Q: The target is a DUF294 domain-containing protein from Insolitispirillum peregrinum: MSNRNPSLDGLMRNYGWAVHDFQRLANSVSLLVASLETFDDLVAPNFYTDVDTLVNLRPTSPAARRLLDEMSDEDRLTLRKLKKTRDDLMYRFFLDNKINADASAVPSAVLEKLGTAQREIDAGNAVLNRLYQALAAQV

The starting minibinder is: LVRKRERKKGETREDILKIIKKLEKKIEYYTELYEETPAGDTITKEIAELVIRFAVKAYKEELEALQ

Co-folded model of the target and the binder:
Amino acid sequence: MSNRNPSLDGLMRNYGWAVHDFQRLANSVSLLVASLETFDDLVAPNFYTDVDTLVNLRPTSPAARRLLDEMSDEDRLTLRKLKKTRDDLMYRFFLDNKINADASAVPSAVLEKLGTAQREIDAGNAVLNRLYQALAAQV
Amino acid sequence: LVRKRERKKGETREDILKIIKKLEKKIEYYTELYEETPAGDTITKEIAELVIRFAVKAYKEELEALQ
Repeated sequence: MSNRNPSLDGLMRNYGWAVHDFQRLANSVSLLVASLETFDDLVAPNFYTDVDTLVNLRPTSPAARRLLDEMSDEDRLTLRKLKKTRDDLMYRFFLDNKINADASAVPSAVLEKLGTAQREIDAGNAVLNRLYQALAAQV
Repeated sequence: LVRKRERKKGETREDILKIIKKLEKKIEYYTELYEETPAGDTITKEIAELVIRFAVKAYKEELEALQ
């Protein structure tokens, strides 16, 4: 197999980066919550539970509640949107956008959907960076 | 955003030592996380360091309370 569709390789690479960036976002959430749980028993970061708590706006701990209370309504909406972004990316992307390995090109609509997901993840990371800066200023 | 622990009336030395042990475990865990995190993942390393800084500050305050 000497020829492979370069557009498909590009899509798969960018899909991988989107997933990577979401996982970094989830890790950042867990670490920010941990920074506010100074005196609680050690809780190892729970990637799925902590991110799910914040993207659903349903805090399960006083630290998670304080983190949500620091956010503007706009920031909370940004995080709430990420629930659908994650679910679409992880469970629906290739079911809703079937890709034939022999196809000559990836449809532009598919590329736009991935770009939108990436921008939503970037916006979520921007929210978390602002929260990090606010916490860092208190030390 | 960060709240200080309220000192309890009648808090014993044993109570303070239990808190110190929890803080030591937290510092150890996040120090290892920091060292395991690649240099290119600056956000993870910065936030892990923040966790450590808060825990170390609290640790020093609890050590003073043992006096």

Where do they meet?

A: The binder's two helices lie against a mostly helical site. It includes hydrophobic target residues L31, L32, Y132 and L135, charged R24, and a loop bearing T38, F39 and D41. All structures and binding effects here are computed, not measured. Each mutant is compared with the reference, the best design so far.

Q: Can you tell me whether L50H in the binder damages the interface?

A: Yes, predicted binding suffers. L50, on the second helix, rests against target Y132 and L135, and the mutant cannot be placed confidently. Polar histidine probably suits that greasy patch poorly.

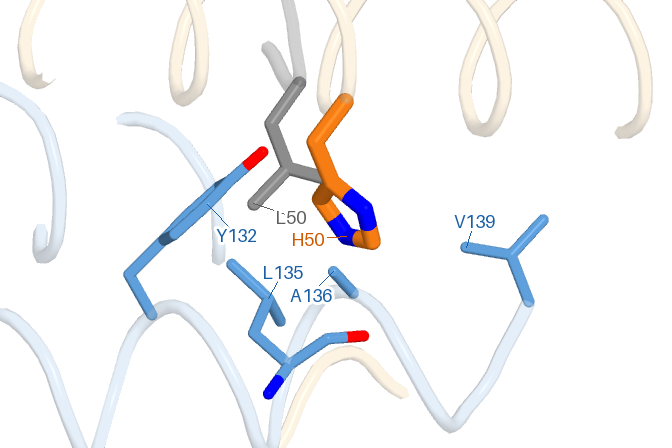
L50H near target Y132 and L135, with the old side chain gray, the new one orange and target residues blue. Each close-up shows one of several predicted models, with close polar atoms joined by dashes; only those that persist from model to model count as bonds in the text.

Q: Does K22R bring stronger binding?

A: No, predicted binding matches the reference. On the first helix, either positive side chain forms a salt bridge with target D41. K22 stays.

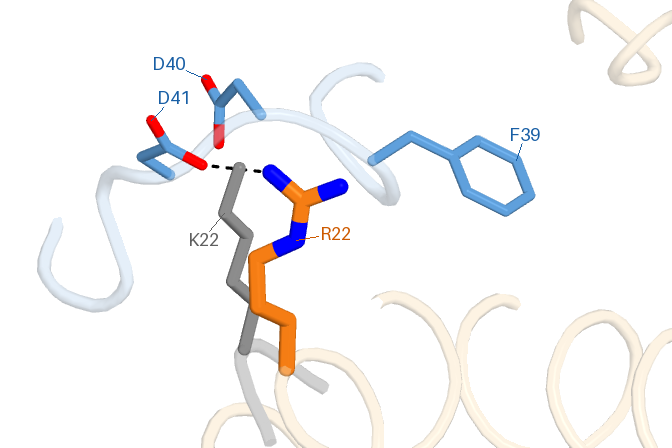
K22R beside target F39, D40 and D41.

Q: Is I43E worth making?

A: Probably, as a large gain is predicted. Isoleucine on the second helix only grazes target R24 and S28, whereas glutamate forms a salt bridge with R24, a likely source of the gain. This becomes the reference.

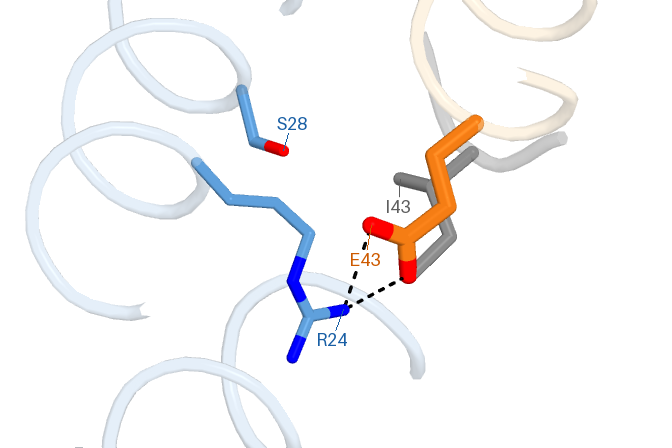
I43E beside target R24 and S28.

Q: Does T44W make this a weaker binder?

A: Yes, far weaker in the prediction. The neighbouring threonine hydrogen-bonds to target N27. Tryptophan touches N27 and L31 but loses that bond, and its bulk may disturb the fit.

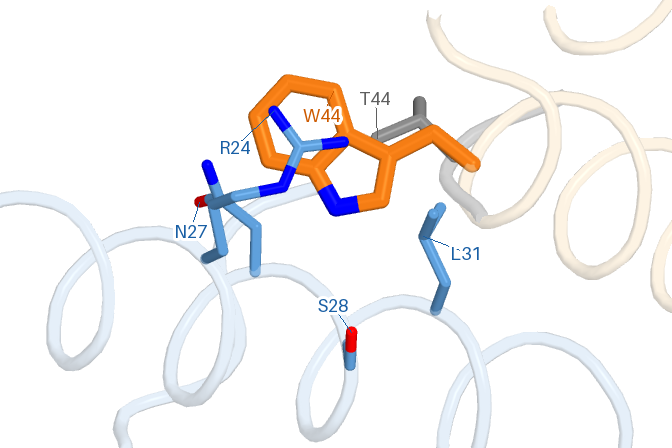
T44W beside target N27 and L31.

Q: Would Y30H be a step backward?

A: Yes, modelled binding worsens. Y30, on the first helix, covers target L31, A34 and P45. The smaller, more polar histidine only brushes L31 and A34, apparently leaving this hydrophobic surface underfilled.

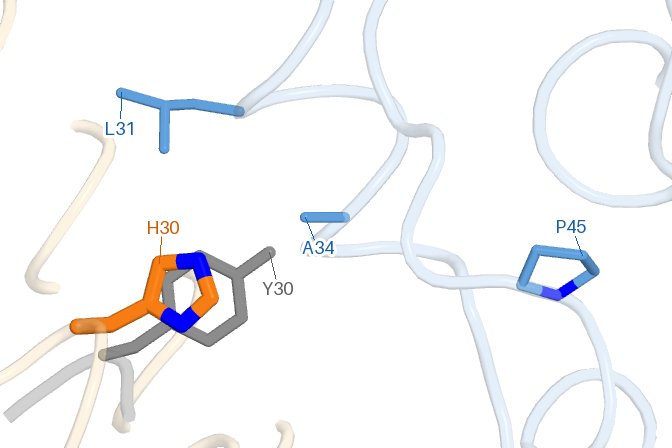
Y30H beside target L31, A34 and P45.

Q: Do I19R, E43P and F54Y together harm the interface?

A: Yes, binding likely suffers badly. Binder position 19 loses target F39, proline gives up the salt bridge to R24, and tyrosine at 54 keeps V139 but loses L135. The blame cannot be assigned to any one substitution.

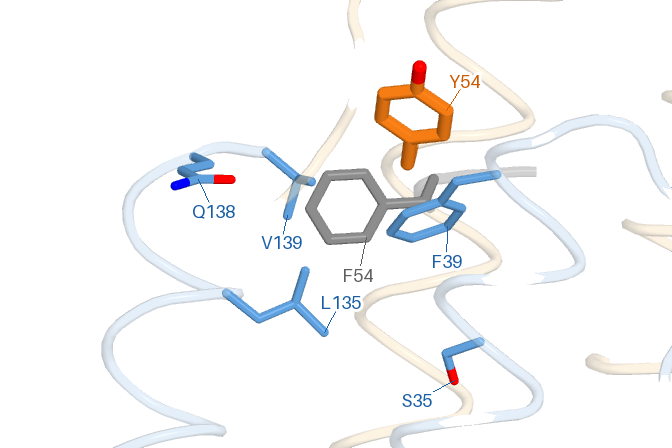
F54Y near target L135 and V139.

Q: Do R5M, E43N and L50F strengthen binding?

A: No, predicted binding weakens sharply. The original residues touch target F39, R24 and the patch around Y132, respectively. The mutant has no reliable modelled arrangement, so contacts cannot show which change matters.

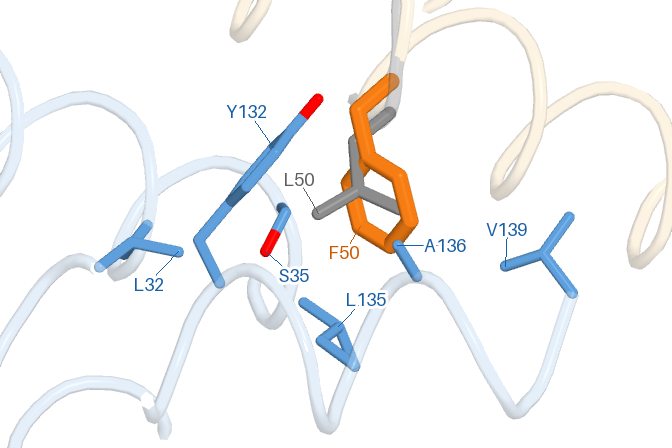
L50F near target Y132, L135 and A136.

Q: What about E46M, is it worthwhile?

A: Not for binding, as little change is expected. Glutamate and methionine both lie against target Y132 from the second helix, so the charge seems dispensable. The reference stands.

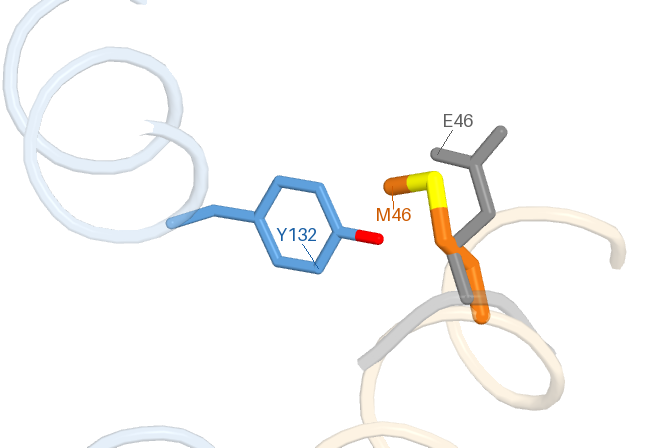
E46M beside target Y132.

Q: I wonder whether Y30M weakens the binder.

A: Yes, it is predicted to be much weaker. Tyrosine's contacts with target L31, A34 and P45 give way to an uncertain pose. Considering histidine too, the position seems to need a large ring, beyond mere hydrophobicity.

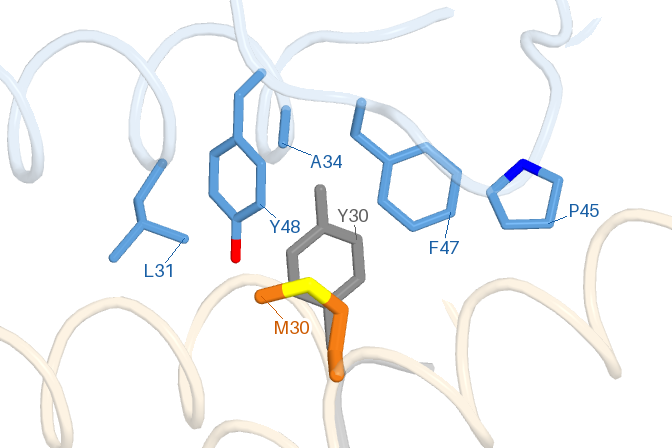
Y30M near target L31, A34 and P45.

Q: Would R5E, E46Q and E62P set the design back?

A: Yes, computed binding worsens greatly. Binder positions 5 and 62 both lose target F39, and Q46 hardly reaches Y132. Proline may also disrupt the second helix, though these effects are not separated.

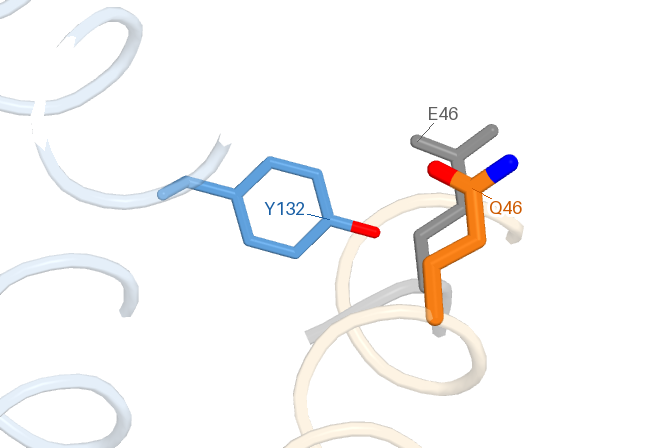
E46Q beside target Y132.

Q: Is the interface damaged by E43Q, E46M and I47Y?

A: No, binding likely benefits. Q43 trades the salt bridge for hydrogen bonds to target S28 and N125, while still touching R24. M46 stays on Y132. Y47 keeps isoleucine's contacts with S28, L31, L32 and Y132, adds L128, and hydrogen-bonds to the backbone of L128 and N129. Binder T44 loses its bond to N27. All three substitutions enter the reference.

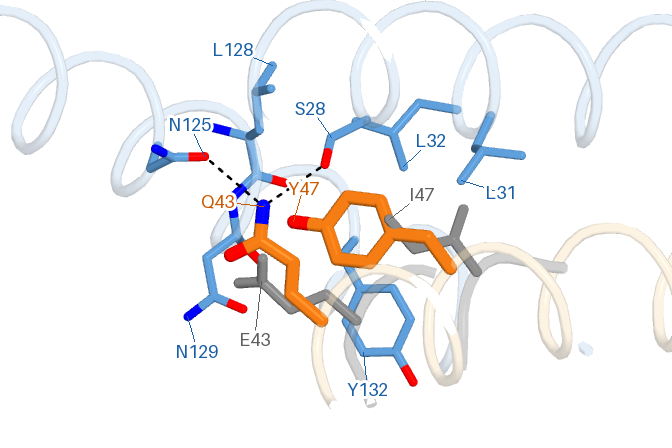
I47Y and E43Q among target S28, N125, L128, N129 and Y132.

Q: Does D41Y, in the binder's own loop, give stronger binding?

A: No, predicted binding weakens. In the reference, this aspartate forms a salt bridge with target R24, while tyrosine finds no lasting contact. Losing the charge pair is the likely cost.

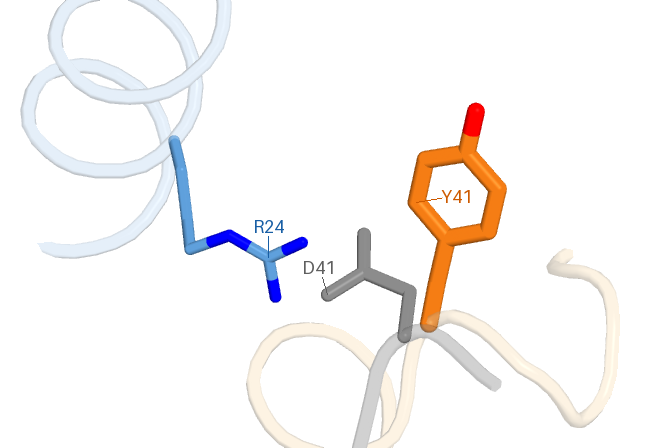
D41Y near target R24.

Q: Is the reversal Y47I worth trying?

A: Probably not, as binding is predicted to fall. Isoleucine keeps target S28, L31 and L32 but loses L128, Y132 and both backbone hydrogen bonds. This isolates a contribution from tyrosine, plausibly through its reach and hydroxyl.

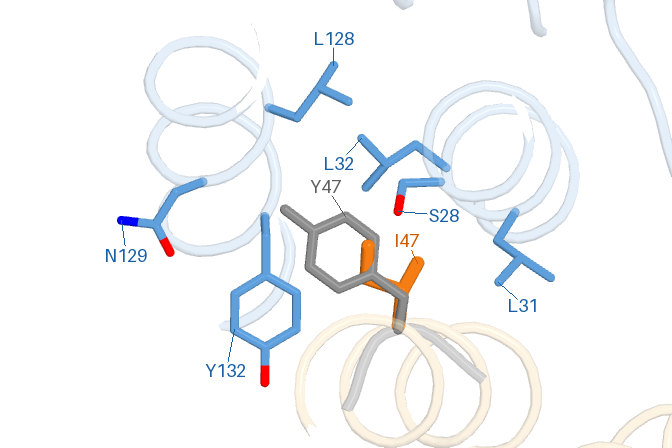
Y47I among target L31, L32, L128, N129 and Y132.

Q: Does L50F alone make a weaker binder?

A: Yes, far weaker by prediction. Phenylalanine touches the same target residues as leucine: S35, Y132, L135 and A136. However, binder Y47, V51 and R53 each lose a hydrogen bond, suggesting that the ring fits poorly and displaces its neighbours.

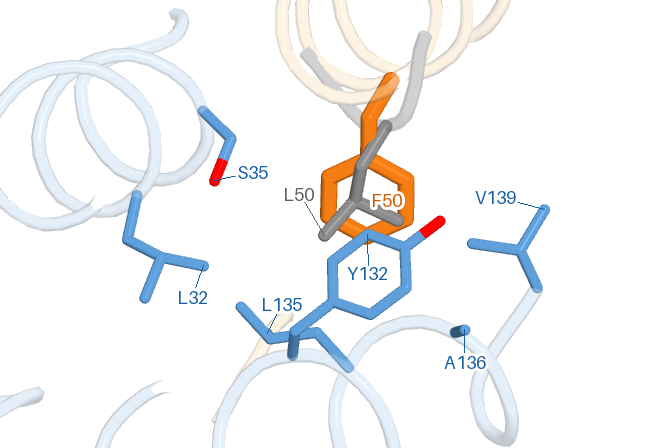
L50F among target S35, Y132, L135 and A136.

Q: Would A55L be a step backward?

A: No, it is a predicted step forward. Alanine on the second helix makes no consistent contact, while leucine reaches target T38. Binder K22 and K26 also gain hydrogen bonds to that loop's backbone, although bonds to A34 and S35 disappear. The added bulk may help seat the loop, and this becomes the reference.

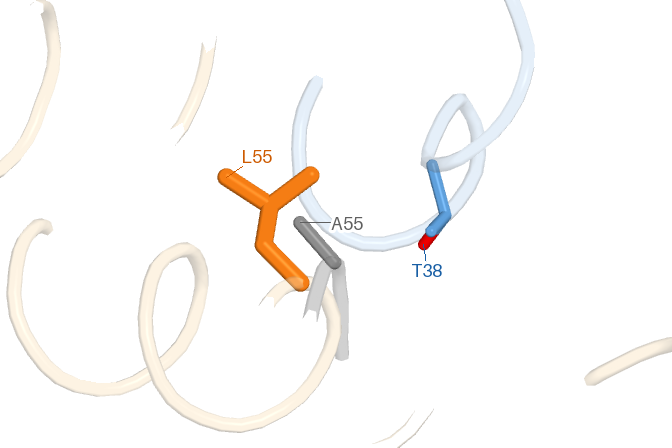
A55L beside target T38.

Q: Do L50F, R53Q and E62L hurt the interface?

A: Yes, binding likely suffers severely. In the reference, L50 sits by target Y132, R53 touches V139 and E62 skims F39, but the mutant's placement is uncertain. L50F is costly alone, so the other two cannot be judged.

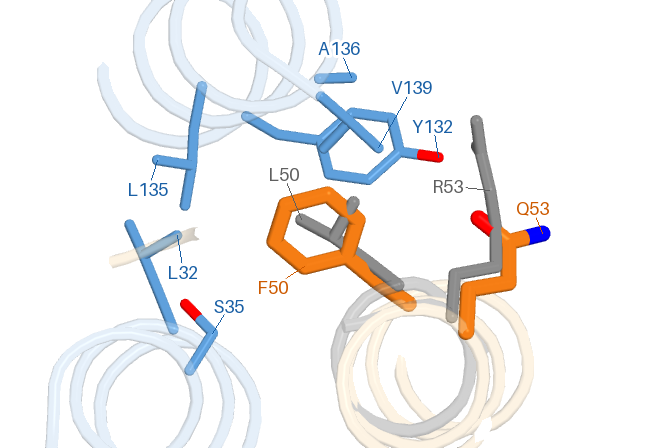
L50F and R53Q near target Y132, L135 and V139.

Q: Do R5V, F54M and E62W bring stronger binding?

A: No, modelled binding drops steeply. V5 still touches target F39, but M54 loses L135 and W62 finds no stable partner. Binder I19 and L23 also come away from F39. Looser packing may be responsible, with no single substitution isolated.

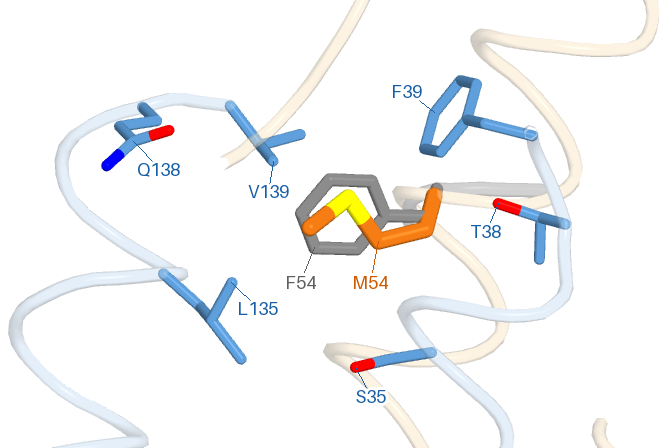
F54M near target S35, L135 and V139.

Q: Which design is best overall?

A: The one carrying I43Q, E46M, I47Y and A55L. It has a confidently modelled interface and is predicted to bind far better than the start: LVRKRERKKGETREDILKIIKKLEKKIEYYTELYEETPAGDTQTKMYAELVIRFLVKAYKEELEALQ

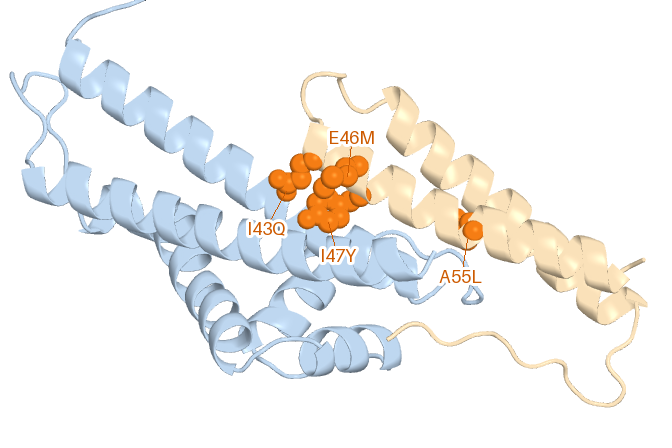
The final complex, with the target pale blue, the binder pale orange and side chains that differ from the start as orange spheres.

Q: What does this target want from a binder?

A: The predictions favor tyrosine at binder position 47, reaching the backbone of target L128 and N129, and tyrosine at 30, over L31 and A34. They favor leucine at 50 against Y132 and L135, and at 55 against T38. Near target R24, they favor aspartate at 41 and glutamate or glutamine at 43. Position 22 accepts lysine or arginine opposite target D41, and 46 accepts glutamate or methionine.

They disfavor histidine or phenylalanine at 50, histidine or methionine at 30, and tryptophan at 44. Keeping F54 and the contacts around target F39 also looks prudent, though that evidence comes mainly from combined substitutions.